The binder covers a patch on a PDZ domain-containing protein from Dorylaimia that spans a helix, neighbouring strands and nearby loops. The surface mixes hydrophobic side chains with charged ones.

Target sequence: MSTTETVTVRMSRSDPSTIWGFRLHGGKEFSTPLVISKVTERSLSERAGLKEGDQVVSISGRSAASMFHKEAQEAIFACGDNVELVVQRY

Starting nanobody (VHH): QVQLQESGGGLVQAGGSLRLSCAASGSSISGYFAGWYRQAPGKQRELVAAISAAGYTLYANSVKGRFTISRDNAANTVYLQMNSLKPEDTAVYYCNVSDDMLTPDAIEYWGQGTQVTVSS

Modelled complex:
Amino acid sequence: MSTTETVTVRMSRSDPSTIWGFRLHGGKEFSTPLVISKVTERSLSERAGLKEGDQVVSISGRSAASMFHKEAQEAIFACGDNVELVVQRY
Amino acid sequence: QVQLQESGGGLVQAGGSLRLSCAASGSSISGYFAGWYRQAPGKQRELVAAISAAGYTLYANSVKGRFTISRDNAANTVYLQMNSLKPEDTAVYYCNVSDDMLTPDAIEYWGQGTQVTVSS
Repeated sequence: MSTTETVTVRMSRSDPSTIWGFRLHGGKEFSTPLVISKVTERSLSERAGLKEGDQVVSISGRSAASMFHKEAQEAIFACGDNVELVVQRY
Repeated sequence: QVQLQESGGGLVQAGGSLRLSCAASGSSISGYFAGWYRQAPGKQRELVAAISAAGYTLYANSVKGRFTISRDNAANTVYLQMNSLKPEDTAVYYCNVSDDMLTPDAIEYWGQGTQVTVSS
């Protein structure tokens, strides 16, 4: 039985010019879950504890389970300077 | 295969306004995030404003309330309306489009830049 963990990652930035520093992979149109495929070294995302392989469950309270890839990018963009990701980690 | 060309820069007195345009060619940019960046001499290039494909906007704190980004997908063009200009807004302004604004290694295209100079 594999071990899973639900992690809440909260990130804030003082200026929208600061990138979060992660890349998404997957989405509804690919019939795969949304997954963090890259975390940039020394980024806000790395410091907040986001890790490659994390499966995105929600974006600032909005379920990610049925999001298209672009829809997830849009949802994160719309959060502005405060983002909360709930992820499942295996 | 996207080429971006900025226009609308120039010299303006403080308190004045300018409208920058970024005309795209080669391919449609309607599905891309678009942004305006600026770089003053000796400083790092910084994001000024960004607009998502869906039309959500973000602004640097230094320009909120004064600058407005917009897009016209039918004209394949992105705009920056700059009001209440200040000398500290002096910089080369660059248009950018990208497939992802979450990471620095996204696929992106840049224009050549247009100079904006705000005199006191």

Residues are numbered sequentially along each chain. The target's helix presents K70, Q73, E74, I76, F77 and A78, its strands F22, R23 and K38, and its loops S14 to S17, I19 to G21 and T40. Every structure and every change in binding here comes from computation, not experiment. Substitutions are always in the binder, and each variant is compared with the parent, the best design so far.

## Variant 1: D99N+D100A

In CDR3, D99 makes a backbone hydrogen bond with target Q73, while D100 grazes target R23 and Q73. What if both charges go?

Prediction: The modelled interface deteriorates. The bond to Q73 is lost, and binder L102 loses contacts with target G21, F22 and L24 while gaining I19. The aspartates may help position the loop.

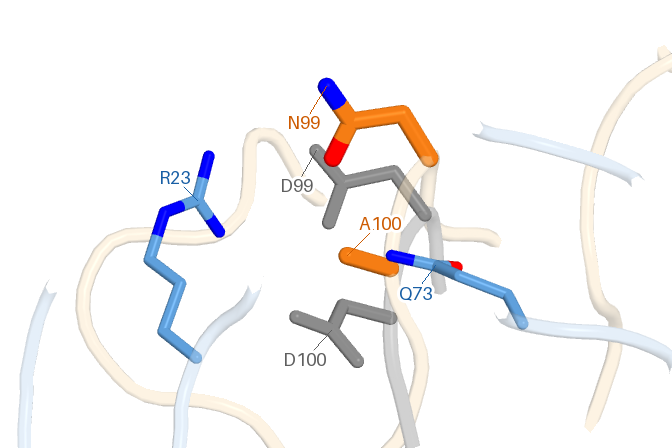
D99N+D100A near target R23 and Q73, with old side chains gray, new ones orange and target residues blue. Only one of the repeated predictions is pictured each time, with dashes for its possible hydrogen bonds; a bond that most other predictions lack is treated as absent in the text.

## Variant 2: A54G+L102F

A54 in CDR2 rests on target E74 and bonds to it through the backbone. L102 pairs its backbone with target G21 and F22 and contacts F22, L24 and I76. How do a smaller 54 and an aromatic 102 fare?

Prediction: This is a much better predicted binder, and it becomes the parent. Both positions keep their backbone bonds, and F102 nestles among target W20, F22, Q73, I76 and F77. The ring probably fills the space between strand and helix better, though G54 may contribute.

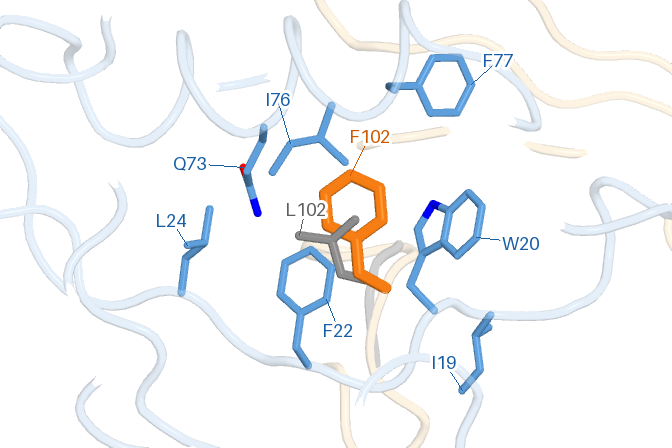
L102F among target I19, W20, F22, L24, Q73, I76 and F77.

## Variant 3: S52Y+F102K+T103I

S52 in CDR2 hydrogen-bonds to target E74 and touches F77. F102 occupies the hydrophobic pocket, and T103 skims its edge. What follows from replacing all three?

Prediction: The modelled interface deteriorates sharply, with no reliable placement of the binder. Burying lysine is probably costly, and tyrosine may crowd the helix.

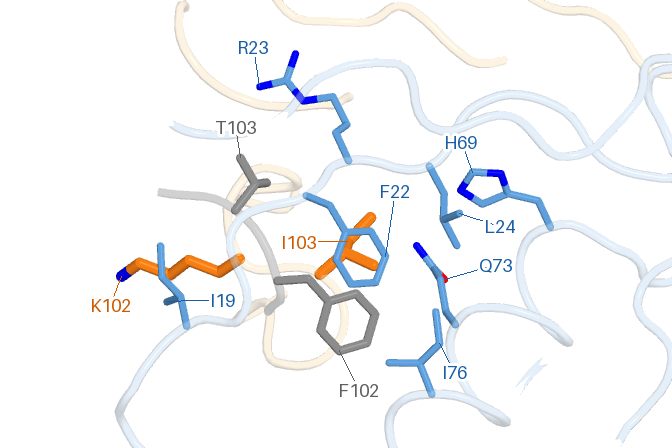
F102K+T103I with target I19, F22, R23, L24, H69, Q73 and I76.

## Variant 4: D100E

D100 only brushes target R23 and Q73. What does a longer acid do?

Prediction: It makes a much poorer predicted binder. E100 forms a salt bridge with R23, but binder F102 loses target F77. Reaching the arginine may pull the loop out of position.

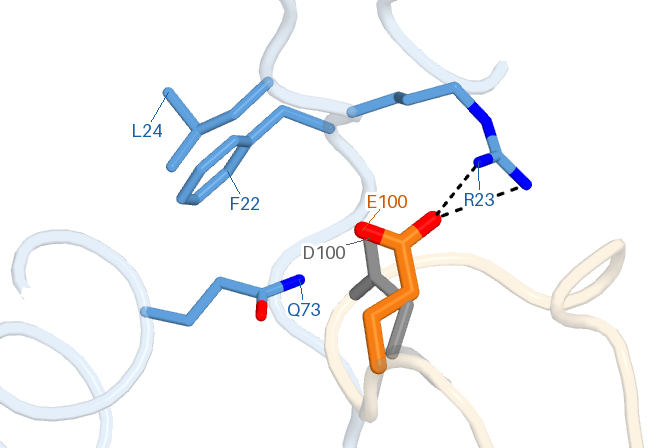
D100E near target F22, R23, L24 and Q73.

## Variant 5: Y56V+T103M

Y56 in CDR2 lies against target F77 and A78, and T103 lightly touches target I19, F22, R23 and T40. What happens when one shrinks and the other grows?

Prediction: The modelled interface deteriorates greatly. V56 keeps its partners and M103 presses on target G21, F22, R23 and K38. However, binder F102 loses target F77, binder P104 loses target T40, and binder D105 loses its backbone bond to R23, suggesting a displaced CDR3.

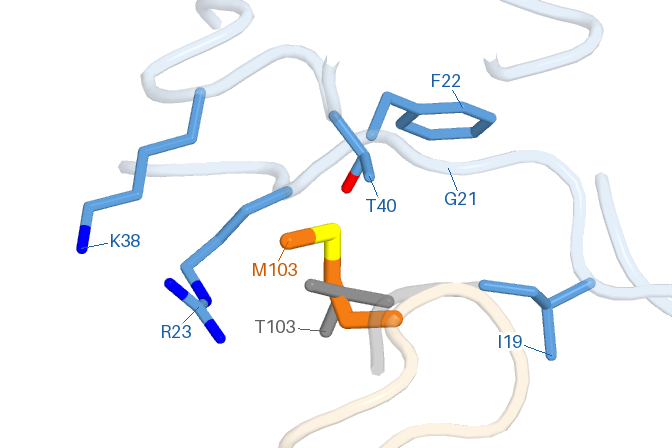
T103M with target I19, G21, F22, R23, K38 and T40.

## Variant 6: D105K

D105 in CDR3 forms salt bridges with target R23 and K38 and a backbone bond with R23. What if its charge is reversed?

Prediction: The result is a far poorer predicted binder. K105 hardly reaches R23, and binder F102 loses target F77. Binder D100 now pairs with R23, apparently too little to offset placing lysine beside two positive charges.

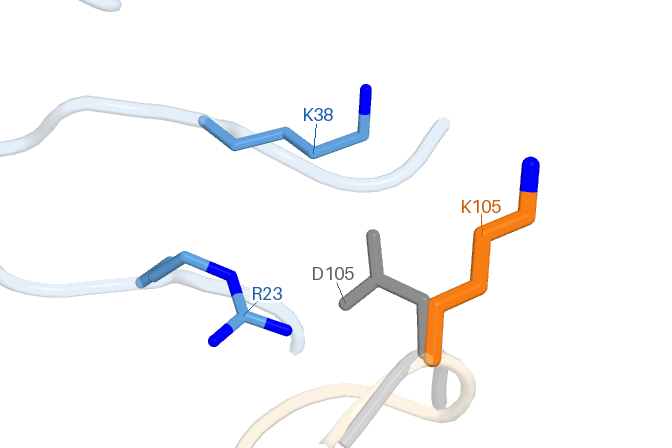
D105K beside target R23 and K38.

## Variant 7: G55F+T103R+D105S

G55 in CDR2 grazes target E74, T103 sits loosely near target R23, and D105 pairs with target R23 and K38. How does the interface respond?

Prediction: The modelled interface deteriorates severely. F55 finds no lasting partner, the salt bridges vanish, and binder F102 loses its backbone pairing. A more positive CDR3 probably suits this basic patch badly.

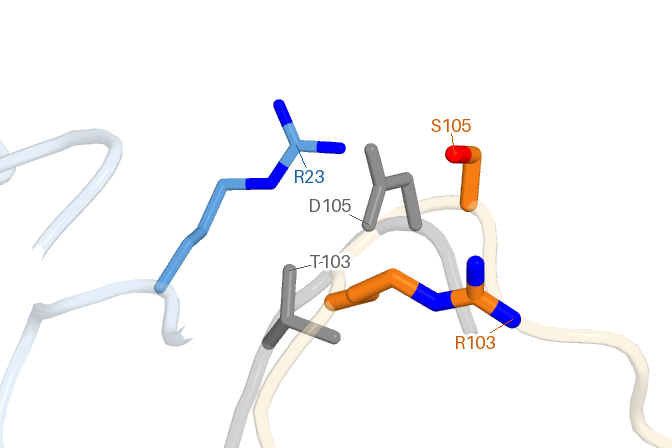
T103R+D105S near target R23, with the old binder laid onto the new pose.

## Variant 8: L58I+F102G

L58 in CDR2 contacts target P16 and F77, while F102 fills the pocket. What do isoleucine and glycine do there?

Prediction: This is a much poorer predicted binder, with no dependable pose. The emptied pocket is the likelier cause, although L58I is not tested alone.

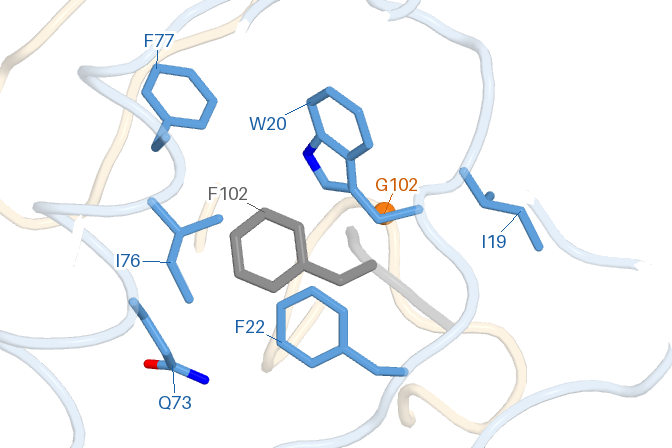
F102G with target I19, W20, F22, Q73, I76 and F77.

## Variant 9: F33D+G55F+Y59T

F33 in CDR1 covers target Q73 and F77. In CDR2, G55 and Y59 just reach target E74 and P16, respectively. What comes of changing them together?

Prediction: The modelled interface deteriorates drastically, and the binder's position becomes uncertain. Aspartate at 33 plausibly removes cover from F77 and brings negative charge near E74.

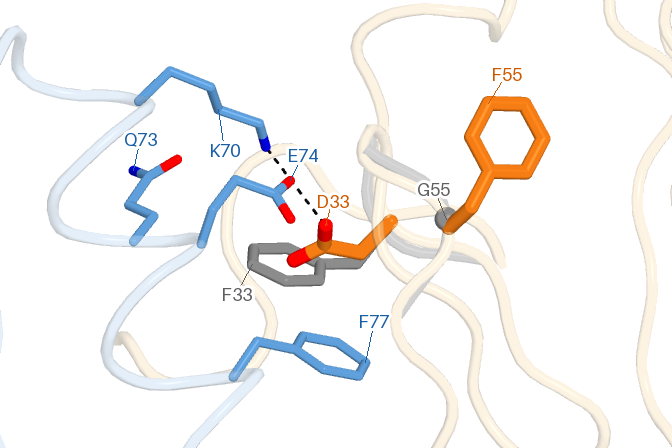
F33D+G55F with target K70, Q73, E74 and F77.

## Variant 10: G55L+T57I+L58A

G55 and T57 make only glancing contact with target E74 and F77, respectively, and L58 leans on target P16 and F77. How does this reshaped CDR2 fare?

Prediction: The modelled interface improves, and all three substitutions carry forward. L55 has no stable contact, I57 stays peripheral, and A58 keeps both partners. Binder N61 gains hydrogen bonds to target S14 and D15, perhaps because alanine allows a closer approach, though the same bonds appear in variant 7.

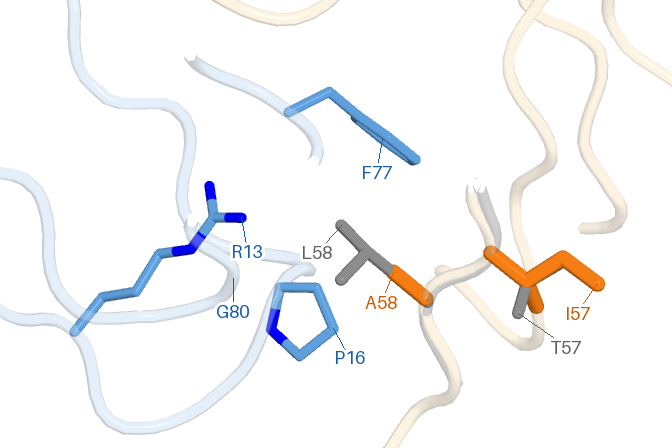
L58A+T57I near target R13, P16, F77 and G80.

## Variant 11: S52T+D100Q+F102N

S52 bonds to target E74, D100 skims target F22, R23 and Q73, and F102 sits in the pocket. What do three polar replacements bring?

Prediction: They give a far poorer predicted binder that settles into no trustworthy pose. Asparagine probably cannot replace the ring's hydrophobic bulk, though the other substitutions may share the blame.

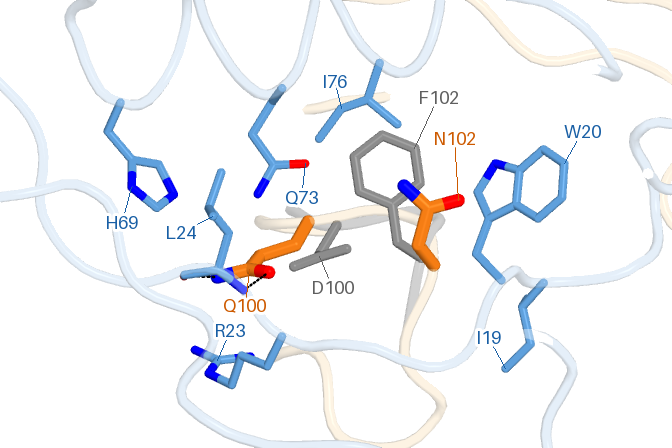
F102N+D100Q with target I19, W20, R23, L24, H69, Q73 and I76.

## Variant 12: F33Y+P104E

F33 rests on target Q73 and F77, and P104 in CDR3 on target I19 and T40. What if both become more polar?

Prediction: The modelled interface deteriorates markedly. Y33 bonds to the Q73 backbone and E104 to T40, but the packing on I19 goes. Binder A50 also loses F77, and binder D99 its bond to Q73. The new bonds seem not to repay the disturbed fit.

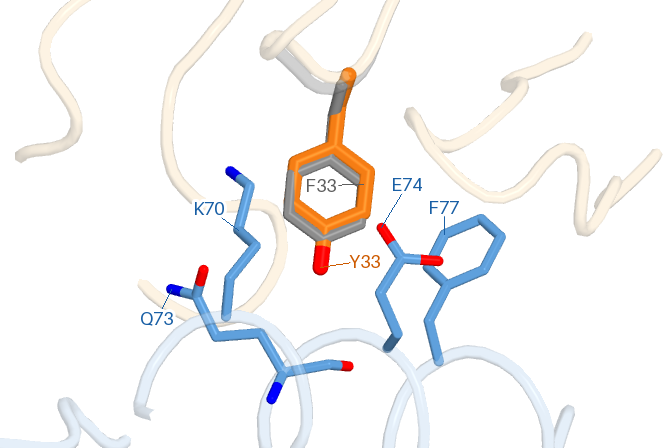
F33Y with target K70, Q73, E74 and F77.

## Variant 13: I57L

I57 is only just in contact with target F77. Does moving its branch point matter?

Prediction: The modelled interface is essentially unchanged, and the parent stays. L57 is equally peripheral, which probably explains why.

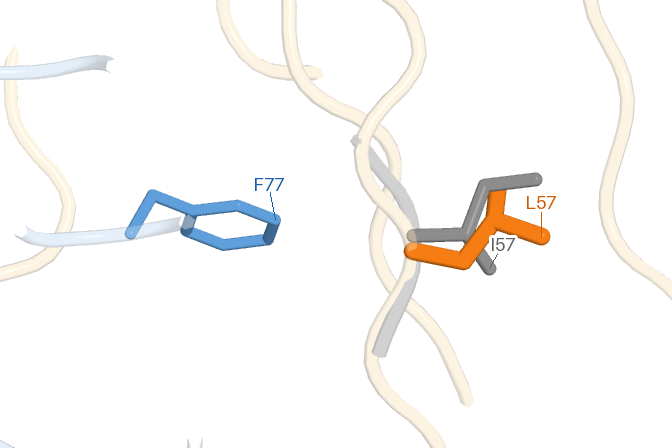
I57L near target F77.

## Variant 14: G54E+D105S

G54 makes a backbone bond with target E74, and D105 pairs with target R23 and K38. What if one gains an acid and the other loses one?

Prediction: This is a poorer predicted binder. Backbone bonds survive at both positions, but E54 sits close to the like-charged E74 and S105 forms no salt bridges. Either could explain the decline.

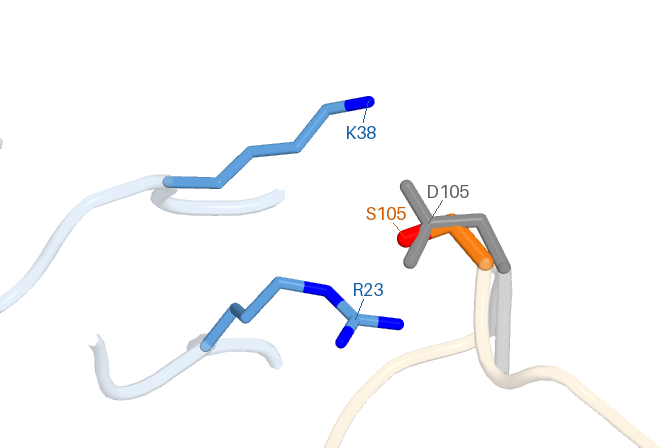
D105S beside target R23 and K38.

## Variant 15: A58L+D99T

A58 touches target P16 and F77, and D99 bonds to target Q73. What happens when leucine returns alongside a threonine?

Prediction: The modelled interface deteriorates substantially. L58 keeps both partners, but T99 loses the Q73 bond, binder N61 loses target S14 and D15, and binder F102 loses F77. This fits a preference for a small residue at 58 and aspartate at 99, without separating them.

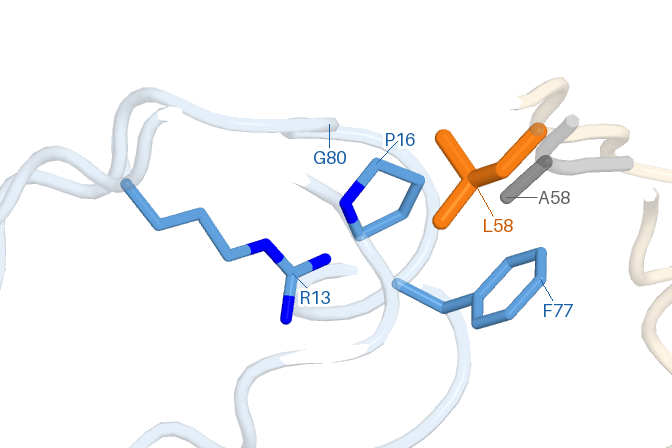
A58L near target R13, P16, F77 and G80.

## Variant 16: G31E+M101W+A106Q

G31 in CDR1 makes a backbone bond with target K70. In CDR3, M101 grazes target I19 and F77, and A106 target R23. What do larger side chains do?

Prediction: A much poorer predicted binder results. W101 gains contacts with target Q73 and F77, but E31 loses the K70 bond and Q106 has no steady partner. Binder P104 loses target T40, and binder D105 its backbone bond to R23. The added bulk may shift both loops.

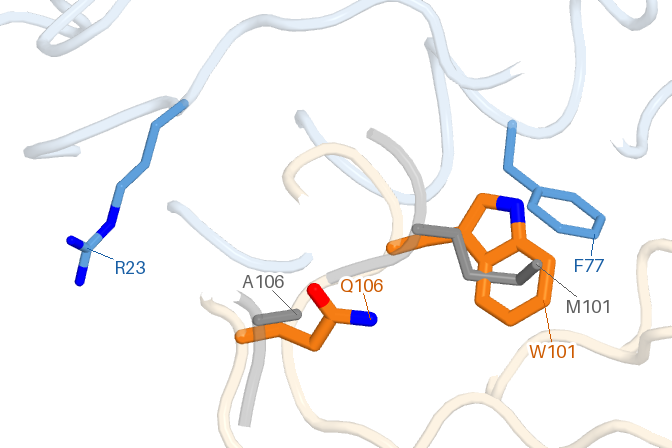
M101W+A106Q with target R23 and F77.

## Variant 17: A106P

A106 only brushes target R23. What does proline do here?

Prediction: The modelled interface improves, and P106 joins the parent. The contacts are unchanged and do not explain the gain. Proline may stiffen the loop beside binder D105.

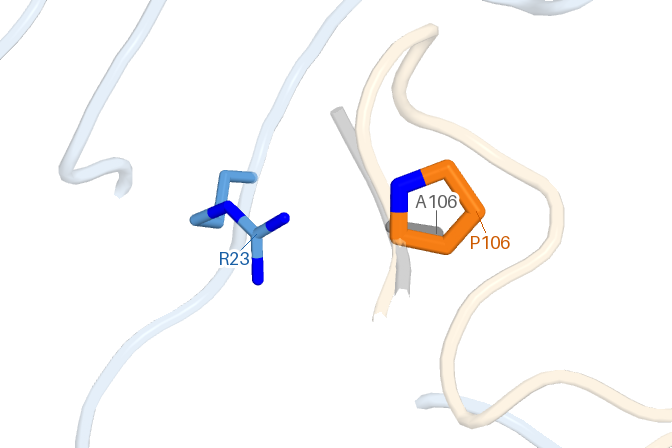
A106P near target R23.

## Variant 18: I57Y+P106I

I57 and P106 sit at the margins, by target F77 and R23, respectively. What follows from enlarging both?

Prediction: The modelled interface deteriorates steeply. Both new residues stay marginal, but binder D105 loses its salt bridge with R23. That fits a supporting role for proline, though Y57 may also matter.

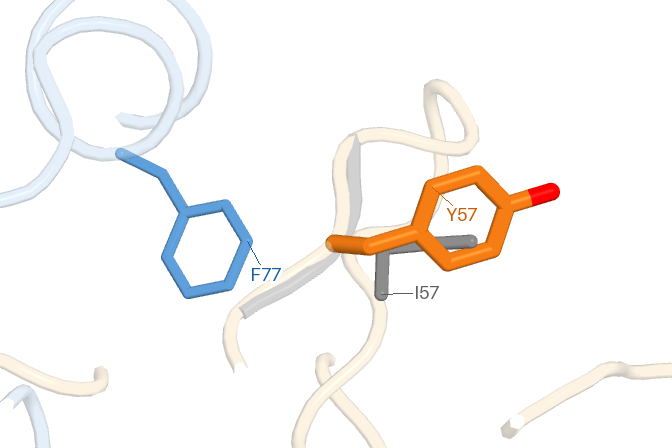
I57Y near target F77.

## What the target wants

The best design is variant 17, which carries A54G+G55L+T57I+L58A+L102F+A106P. It is a far better predicted binder than the start, with a confidently modelled interface.

Final sequence: QVQLQESGGGLVQAGGSLRLSCAASGSSISGYFAGWYRQAPGKQRELVAAISAGLYIAYANSVKGRFTISRDNAANTVYLQMNSLKPEDTAVYYCNVSDDMFTPDPIEYWGQGTQVTVSS

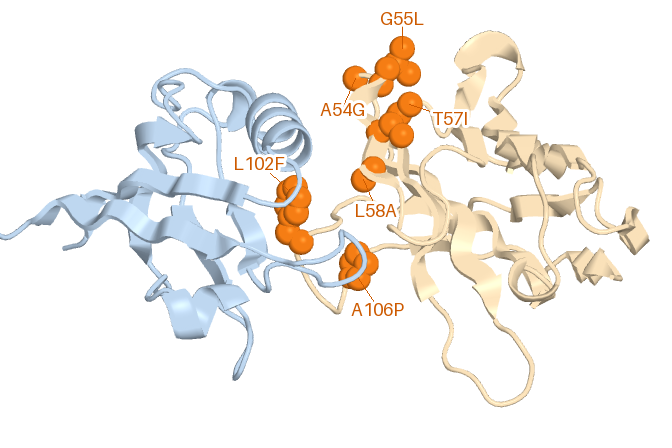
The final complex, with the target pale blue, the binder pale orange and side chains that differ from the start as orange spheres.

The predictions favor an aromatic ring at binder position 102, set among target W20, F22, I76 and F77, with its backbone paired to G21 and F22. Target F77 is further enclosed by binder F33, A50, S52, Y56 and A58. The best design has small residues at 31, 52 to 54 and 58, and hydrogen-bonds to the target helix through G31, S52, A53, G54 and D99. The predictions also favor an acid at binder 105 facing target R23 and K38, flanked by prolines at 104 and 106.

They argue against polar residues or glycine at 102, positive charge near target R23 and K38, and probably acids near target E74. Even lengthening binder D100 is costly in the models, where a new contact often comes at the expense of the existing fit.